Target, S-adenosylmethionine decarboxylase proenzyme from Alphaproteobacteria: MRVHTGLWRGTGAMENSNFAPLSDVVVDGPESEPGHEYLLHHQGGFFAGRHLLVDIWDGENLSNIDVIDAALRRGAEESGATLLHVHLHEFSENGGISGVAVLAESHISIHTWPEWGYAAVDLFMCGETDPMKGAEILREAFKPGRLEISDHYRGRIR

Starting binder, a 91-residue miniprotein: GREERRRALAKTSRAPMQELVEALEQGKLTLEEFFLLAISLVRAFASALGYTNFEFLFDGDFDFDFEGFDDDFPPDFFDFYFDIIRRYRNR

Predicted starting complex, target first:
């Protein structure tokens, strides 16, 4: 399979690029179907996972390693994910932090630029999880002046 | 504002990736941790440049011919990052 960056046109991206608060994204899975109880049902398809791309602007605590560590752990827990490990890396020049929470089937990652009040967060989760609950924990931790969420369903299973 | 932050992010983006590579080589990151951090870092820069749904990483053949791509950035801006990620993907 070959994927090019230009194949995914901005039309779908523009529709998904707007801020999406904790919203009612309907997950409607087939009842009693074997092997489908862990799949996300969205717009007539079944998907392995949901990927939230969260942009935090004018955020607080973006150089605070203890707050970031706690937010990743609580974000995983509130999403219903199984946390395996958290790793944080402090950058030497700007106080920025890159962090990852490795989950049994997924991950949460964050990269911060404290000097601009910006953080980029990925929440990718499979199964019976709700990454929007994780995003709310991150919003509470970083108190952004503006939050943007792009919501994507991945791993289509026919 | 936001435009100046985009340019600053673009110009300073290589140092964070180089520090992640160094951390991997020093054994401070597992390969899985490095992979997750490197991919999300590239995605963060793409988002800061105004692209959304930037999920093509690790398929090997990247093409920066996005509709609406900002002409202020060189076409090979992401090649540096993708070459690093590919180097470690196929162990």
């Amino acid at each position: 399979m070959r994927v090019h960056t230009g194949l995914w046109r901005g039309t779908g991206a523009m529709e998904n690029s707007n801020f999406a608060p904790l919203s009612d994204v309907v997950v409607d899975g087939p009842e009693s179907e074997p092997g489908h109880e862990y799949l996300l049902h969205h717009q007539g398809g079944f998907f392995a996972g949901r990927h939230l791309l969260v942009d935090i602007w004018d955020g607080e605590n973006l150089s605070n390693i203890d707050v970031i560590d706690a937010a990743l752990r609580r974000g995983a827990e509130e999403s219903g994910a199984t946390l395996l490990h958290v790793h944080l890396h402090e950058f030497s020049e700007n106080g920025g932090i890159s962090g990852v929470a490795v989950l049994a089937e997924s991950h949460i990652s964050i990269h911060t630029w404290p000097e601009w009040g910006y953080a980029a967060v990925d929440l990718f989760m499979c199964g019976e999880t709700d990454p929007m609950k994780g995003a709310e924990i991150l919003r509470e931790a970083f108190k952004p002046g503006r939050l943007e969420i792009s919501d994507h369903y991945r791993g289509r299973i026919r | 504002g936001r435009e100046e932050r985009r340019r600053a992010l673009a110009k300073t983006s290589r140092a964070p990736m180089q520090e992640l590579v160094e951390a991997l080589e020093q054994g401070k990151l597992t390969l899985e941790e490095f992979f997750l951090l490197a991919i999300s870092l590239v995605r963060a820069f793409a988002s800061a440049l105004g692209y959304t749904n930037f999920e093509f990483l690790f398929d090997g053949d990247f093409d920066f011919d996005f509709e609406g791509f900002d002409d202020d950035f060189p076409p090979d801006f992401f090649d540096f990052y993708f070459d690093i990620i590919r180097r470690y993907r196929n162990r």

The site is a sheet of target strands and the loops beside it. It offers histidines (H85, H87, H89, H111), aromatic side chains (F91, W113, W116), nonpolar patches around L53 and V100, and the acidic pair D55 and D122. Binder helix 1 lies against F91 and W116, while helix 2 crosses the sheet.

All structures are models, and every verdict on binding is a prediction drawn from them, not a measurement. Changes are always to the binder, and each candidate is built on and compared with the baseline, the best design so far.

## Candidate 1

P16R is predicted to be very helpful and becomes the baseline. In helix 1, the proline packs against target F91. The arginine keeps that contact, reaches target W113 and hydrogen-bonds to the backbone of target T112 as the binder shifts. Its long side chain probably suits this spot because it can lie along aromatic rings while donating a hydrogen bond. Removing proline may also steady the helix.

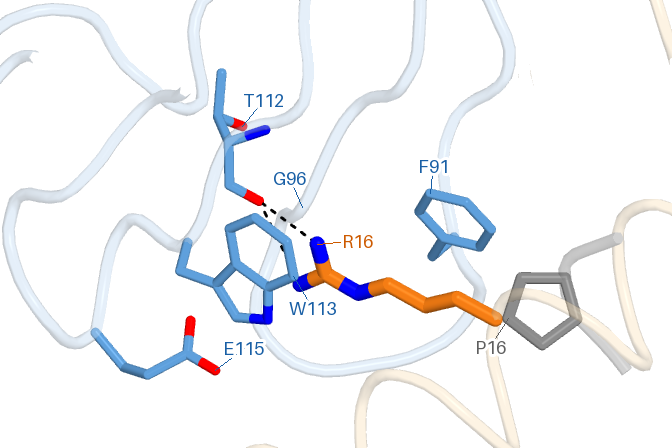
P16R near target F91, T112 and W113, with the old binder overlaid on the new pose, the old side chain gray, the new one orange and target residues blue. In every panel, a dashed line is a polar contact in that particular model; the text counts only contacts that most of the models share.

## Candidate 2

L36V/A44E/Y88F is computed to be unfavorable, so the baseline stands. In helix 2, V36 keeps the leucine's contacts with target V100 and H107, while position 88 has no steady contact either way. A44 fits against target H111 and W113, whereas E44 loses that packing and brings negative charge near target D55. Binder R43 also loses its salt bridge to D55. Repulsion and crowding at 44 are plausible causes, though not isolated here.

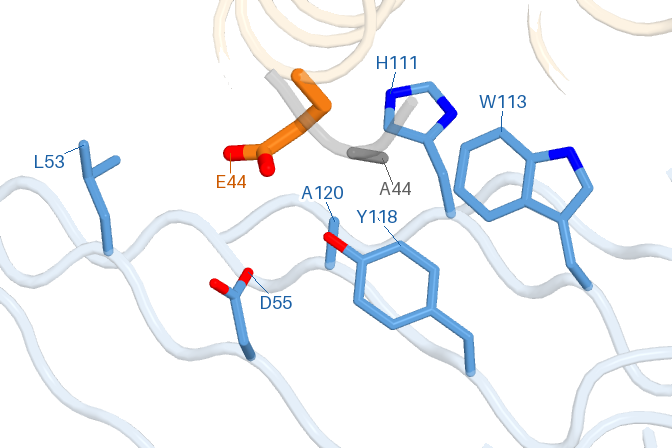
A44E among target D55, H111, W113 and A120.

## Candidate 3

R5K/R91L is predicted to be harmless but brings no gain, and is not kept. In helix 1, lysine packs on target W116 as arginine does, suggesting that either long, basic side chain serves. The binder's last residue, 91, goes from grazing target L7 to having no steady contact.

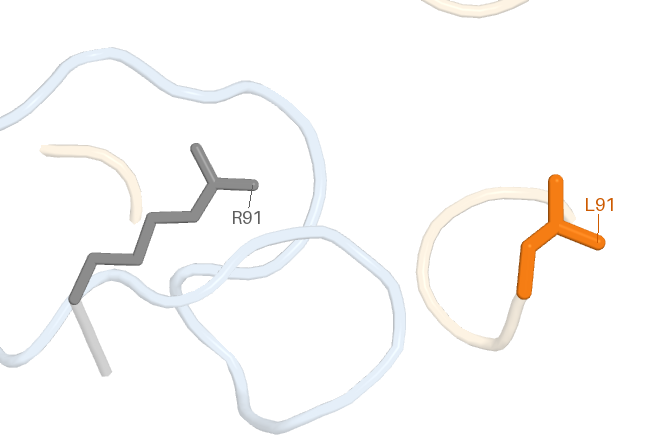
R91L, with the old binder overlaid on the new pose and no target residue close enough to draw.

## Candidate 4

For S13L/E33K/L36V the predicted effect is positive, and all three changes enter the baseline. In helix 2, K33 preserves the glutamate's hydrogen bond to target H85 and its packing on H87 and V100, and adds packing on H85 and V102. Lysine's longer hydrocarbon stem may cover this patch better. V36 keeps the old contacts, and L13 loses the serine's faint touch on target W113. Binder D59 also gains a salt bridge to target R154 in the shifted pose, so no single change can take the credit.

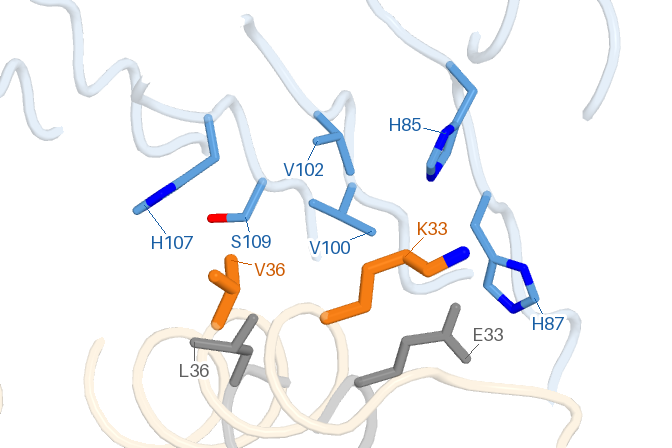
E33K and L36V near target H85, H87, V100, V102 and H107, with the old binder overlaid on the new pose.

## Candidate 5

A44G is computed to be neutral and is not adopted. Glycine gives up the alanine's packing on target H111 and W113 but keeps the backbone hydrogen bond to target Y118. The methyl group appears dispensable, perhaps because binder E4 and A48 find new packing on target W116 and W57, respectively.

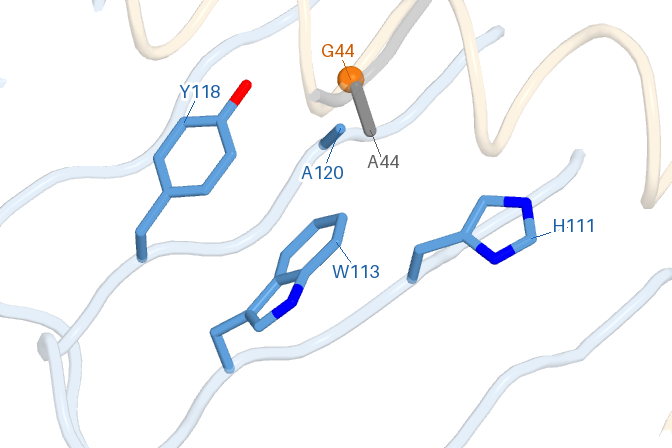
A44G beside target H111, W113 and Y118.

## Candidate 6

F62Y/F66A has no appreciable predicted effect, and the baseline stays. Both positions lie in a binder loop and lack steady target contacts before and after, which may explain why an added hydroxyl and a deleted ring matter so little.

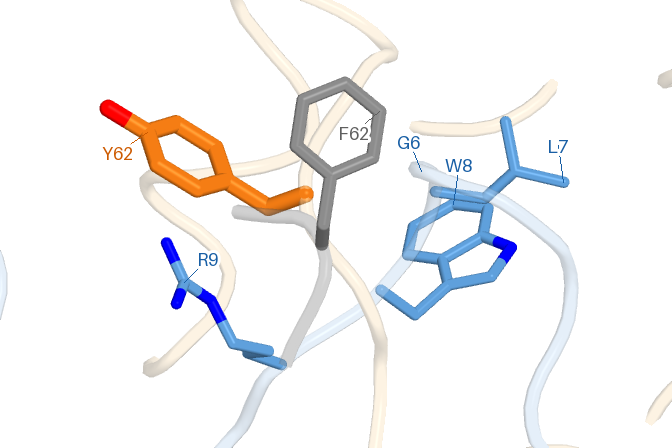
F62Y near target G6, L7, W8 and R9.

## Candidate 7

F62Y/D63E is predicted to be harmless, with no advantage that would carry it forward. These loop positions, previously free of steady contact, now meet the target's N-terminal stretch: Y62 packs on and hydrogen-bonds to T5, and E63 packs on H4. Meanwhile, binder F58 and D59 lose bonds to target R154, so the shift may simply trade one peripheral attachment for another.

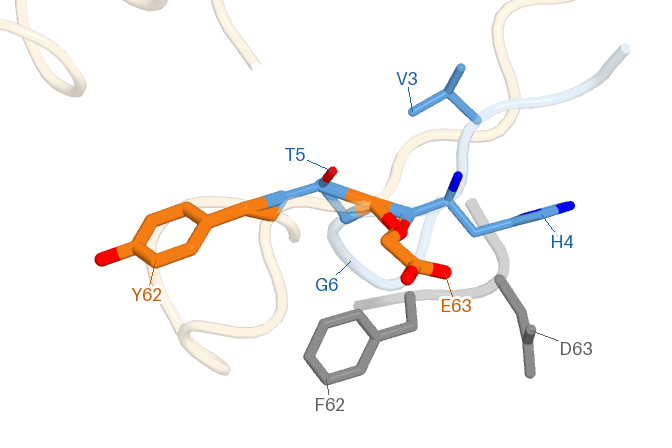
F62Y and D63E near target H4 and T5, with the old binder overlaid on the new pose.

## Candidate 8

A23E/R43P is predicted to be very harmful and is discarded. The binder can no longer be placed reliably on the target. In the baseline, A23 only brushes target H89, but R43 packs on target L53 and forms salt bridges with D55 and D122. Proline removes that charge and probably distorts helix 2, although the new glutamate in helix 1 may contribute.

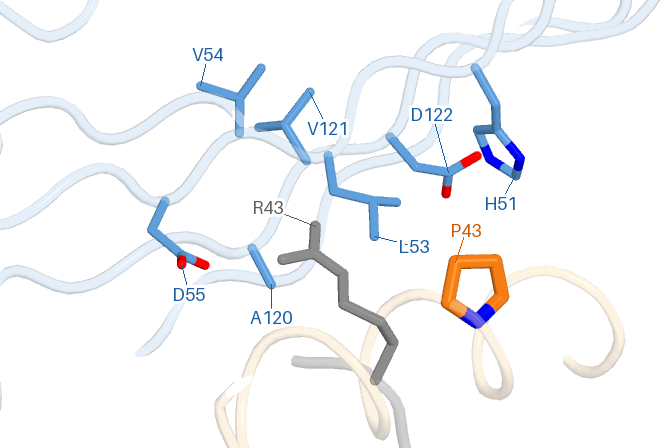
R43P near target L53, D55, V121 and D122.

## Candidate 9

The predicted effect of L9F/R16N/F66E is strongly negative. No reliable binding arrangement emerges, and the candidate is dropped. In the baseline, both L9 and R16 pack on target W113, while F66 has no steady contact. Asparagine is probably too short to span target F91, T112 and W113 as arginine does, but the accompanying changes prevent a firm assignment.

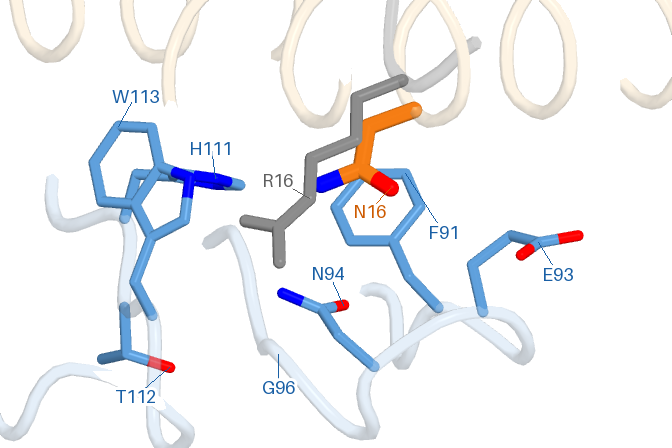
R16N near target F91, T112 and W113.

## Candidate 10

F58P is computed to be neutral, leaving the baseline in place. In helix 3, the phenylalanine packs on target H51, L53 and R154, whereas proline only grazes target F19. Binder F56 takes up packing on target H51 and H152, so a neighboring ring may compensate.

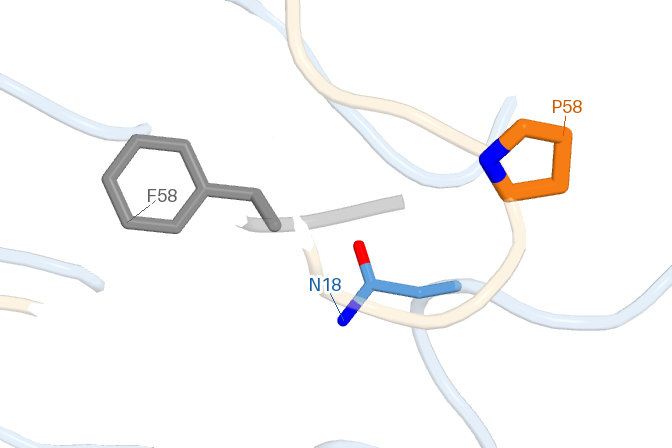
F58P near target N18, with the old binder overlaid on the new pose.

## Candidate 11

T12Y/R16Q/N53R is computed to be highly unfavorable and is set aside, with the binder's position left uncertain. In the baseline, T12 hydrogen-bonds to target W113 and R16 packs on the same residue, while N53, in a binder loop, has no steady partner. A bulky tyrosine and a shorter, uncharged glutamine could each disrupt the fit of helix 1 around this tryptophan.

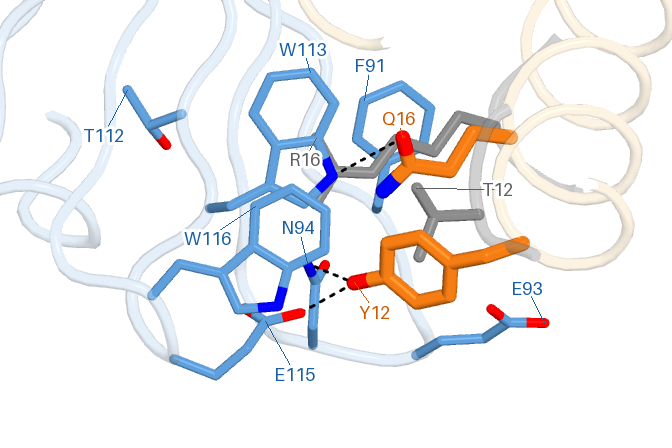
R16Q and T12Y near target F91, T112, W113 and W116.

## Candidate 12

For A44V/T52Q the predicted effect is negative, and neither change is kept. Loop position 52 makes no steady contact in either form. V44 packs on target W113, Y118 and A120, but loses the alanine's H111 contact and backbone hydrogen bond to Y118. As with E44, binder R43 loses its bonds to target D55 and V121. Since glycine is tolerated, the likely reading is that larger side chains at 44 keep helix 2 from seating closely.

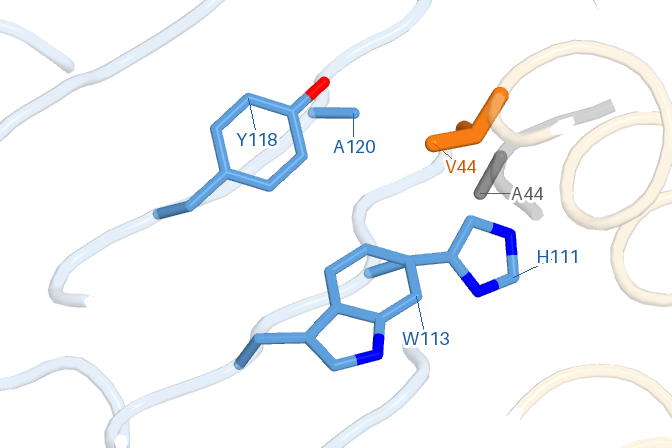
A44V among target H111, W113, Y118 and A120.

## Candidate 13

F58S is predicted to be harmless, though no improvement, and the baseline is unchanged. Serine retains none of the ring's contacts with target H51, L53 and R154. Binder F56 again settles on target H51 and H152, supporting the idea that F58 is replaceable.

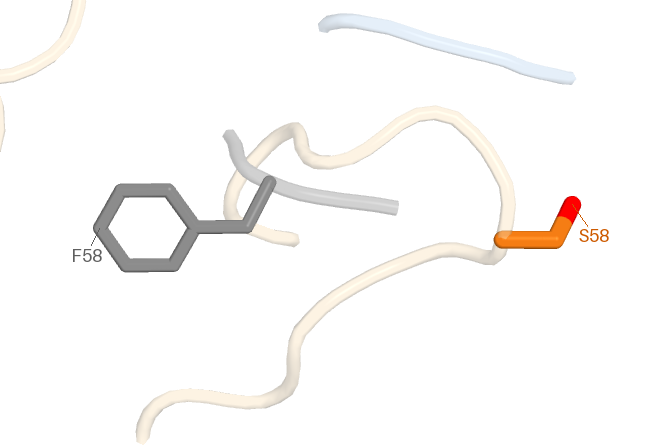
F58S, with the old binder overlaid on the new pose and no target residue close enough to draw.

## Candidate 14

A8M/L20A/Y51R is predicted to be severely harmful and is not retained. The modeled complex has no dependable arrangement. In baseline helix 1, A8 sits against target W116 and L20 against target H89 and F91, while Y51 has no steady contact. Methionine may crowd the first site and alanine may leave a gap at the second, but these effects cannot be separated.

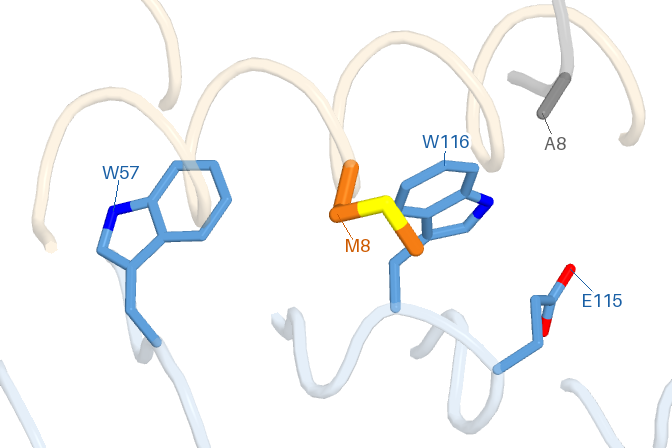
A8M near target W57, E115 and W116, with the variant overlaid on the earlier design's pose.

## Candidate 15

S47R/F66E is computed to be favorable, and the pair joins the baseline. In helix 2, serine only skims target D55, W57 and Y118. Arginine forms salt bridges with target D55 and D122, hydrogen-bonds to the V54 and V121 backbones, and packs on L53 and A120. It takes over much of the role of binder R43, which keeps its bridge to D122. Position 66 has no steady contact before or after, so a better match to the acidic patch is the likelier explanation, although R47 is not tested alone.

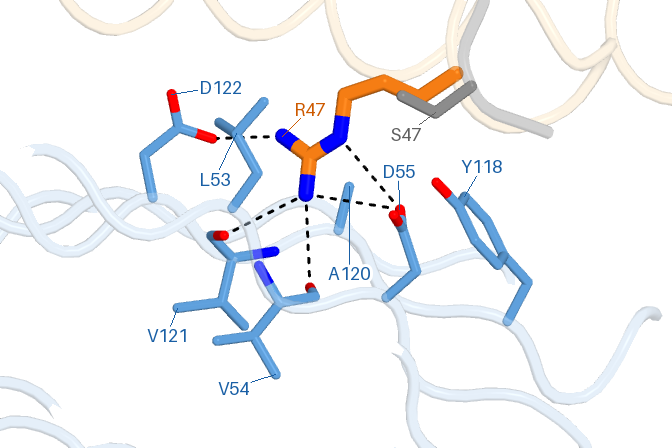
S47R near target L53, V54, D55, A120, V121 and D122.

## Candidate 16

R16N/S40T has a large negative predicted effect and is dropped. N16 still packs on target F91 but loses T112 and W113. In helix 2, T40 lacks the serine's hydrogen bond to target H111 and only brushes the sheet. Binder E4 and A8 also lose their packing on target W116. Either change, or both, could be responsible.

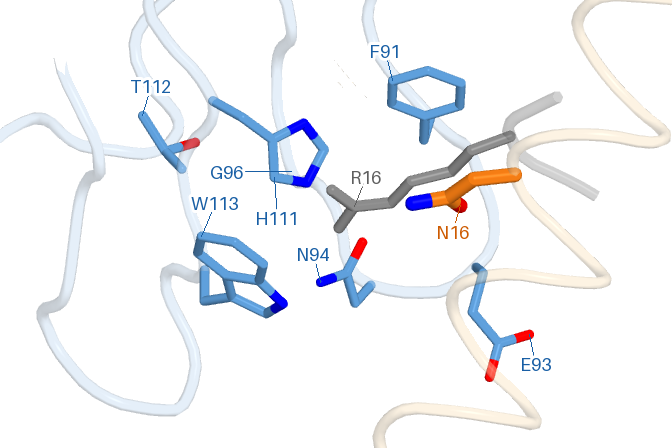
R16N beside target F91, H111, T112 and W113.

## Candidate 17

L9F/K33V/D63E is predicted to be harmful, so the baseline holds. F9 extends the leucine's packing on target W113 to W116 and Y118, and E63 gains a backbone hydrogen bond to target R2. However, V33 packs on target H87 and V100 without the lysine's H85 and V102 contacts, and the shift brings binder R43 near the like-charged target R154. These costs may outweigh the added contacts.

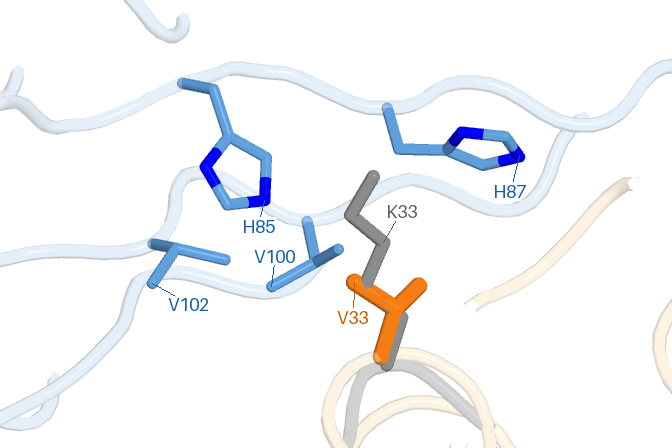
K33V near target H85, H87, V100 and V102, with the old binder overlaid on the new pose.

## Candidate 18

R16N/D63E/D79E is computed to be strongly unfavorable and is not kept. N16 again touches only target F91, and binder T12 loses its hydrogen bond to target W113. The other two changes preserve charge and make no steady target contact before or after, which points to the loss of arginine as the probable cause.

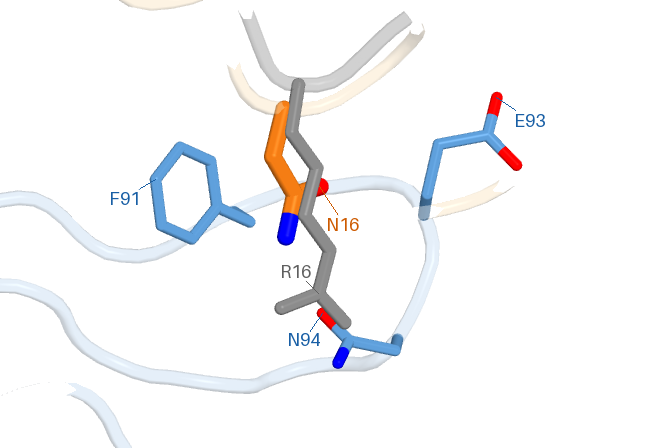
R16N near target F91, E93 and N94, with the old binder overlaid on the new pose.

## Final design and target preferences

The best design overall is candidate 15, carrying S13L/P16R/E33K/L36V/S47R/F66E. It has a confidently modeled interface and is predicted to bind far better than the starting binder.

Final sequence: GREERRRALAKTLRARMQELVEALEQGKLTLEKFFVLAISLVRAFARALGYTNFEFLFDGDFDFDEEGFDDDFPPDFFDFYFDIIRRYRNR

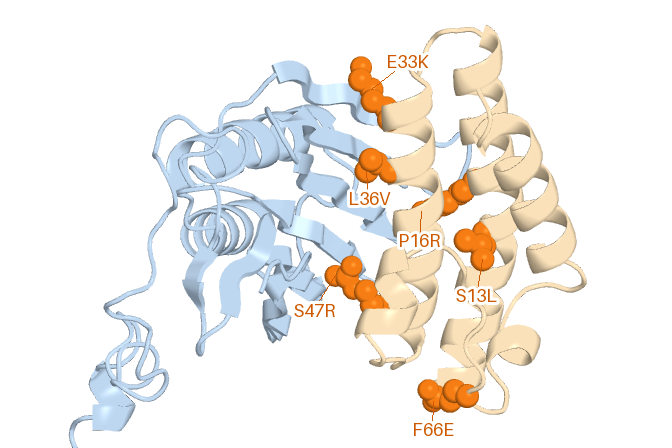
The final complex, with the target pale blue, the binder pale orange and side chains that differ from the start shown as orange spheres.

The predictions favor arginine at binder position 16 most clearly, spanning target F91 and W113 and bonding to the T112 backbone. It is the only gain isolated by a single change, and every candidate that shortens it fares far worse. On evidence from combined changes, they also favor arginine at 47, alongside R43, facing target D55 and D122, and lysine at 33 across target H85, V100 and V102.

Around these, the best model uses nonpolar binder residues A8, L9, L20, V36, L37 and L41 to cover the target's rings and sheet, and small polar T12 and S40 to hydrogen-bond to target W113 and H111. Binder positions 5, 58, 62 and 66 tolerate the substitutions tried.

The predictions favor keeping position 44 as small as alanine or glycine, and argue against acidic side chains near target D55 and proline within helix 2. Added contacts in the binder's loop around position 62 bring no evident benefit.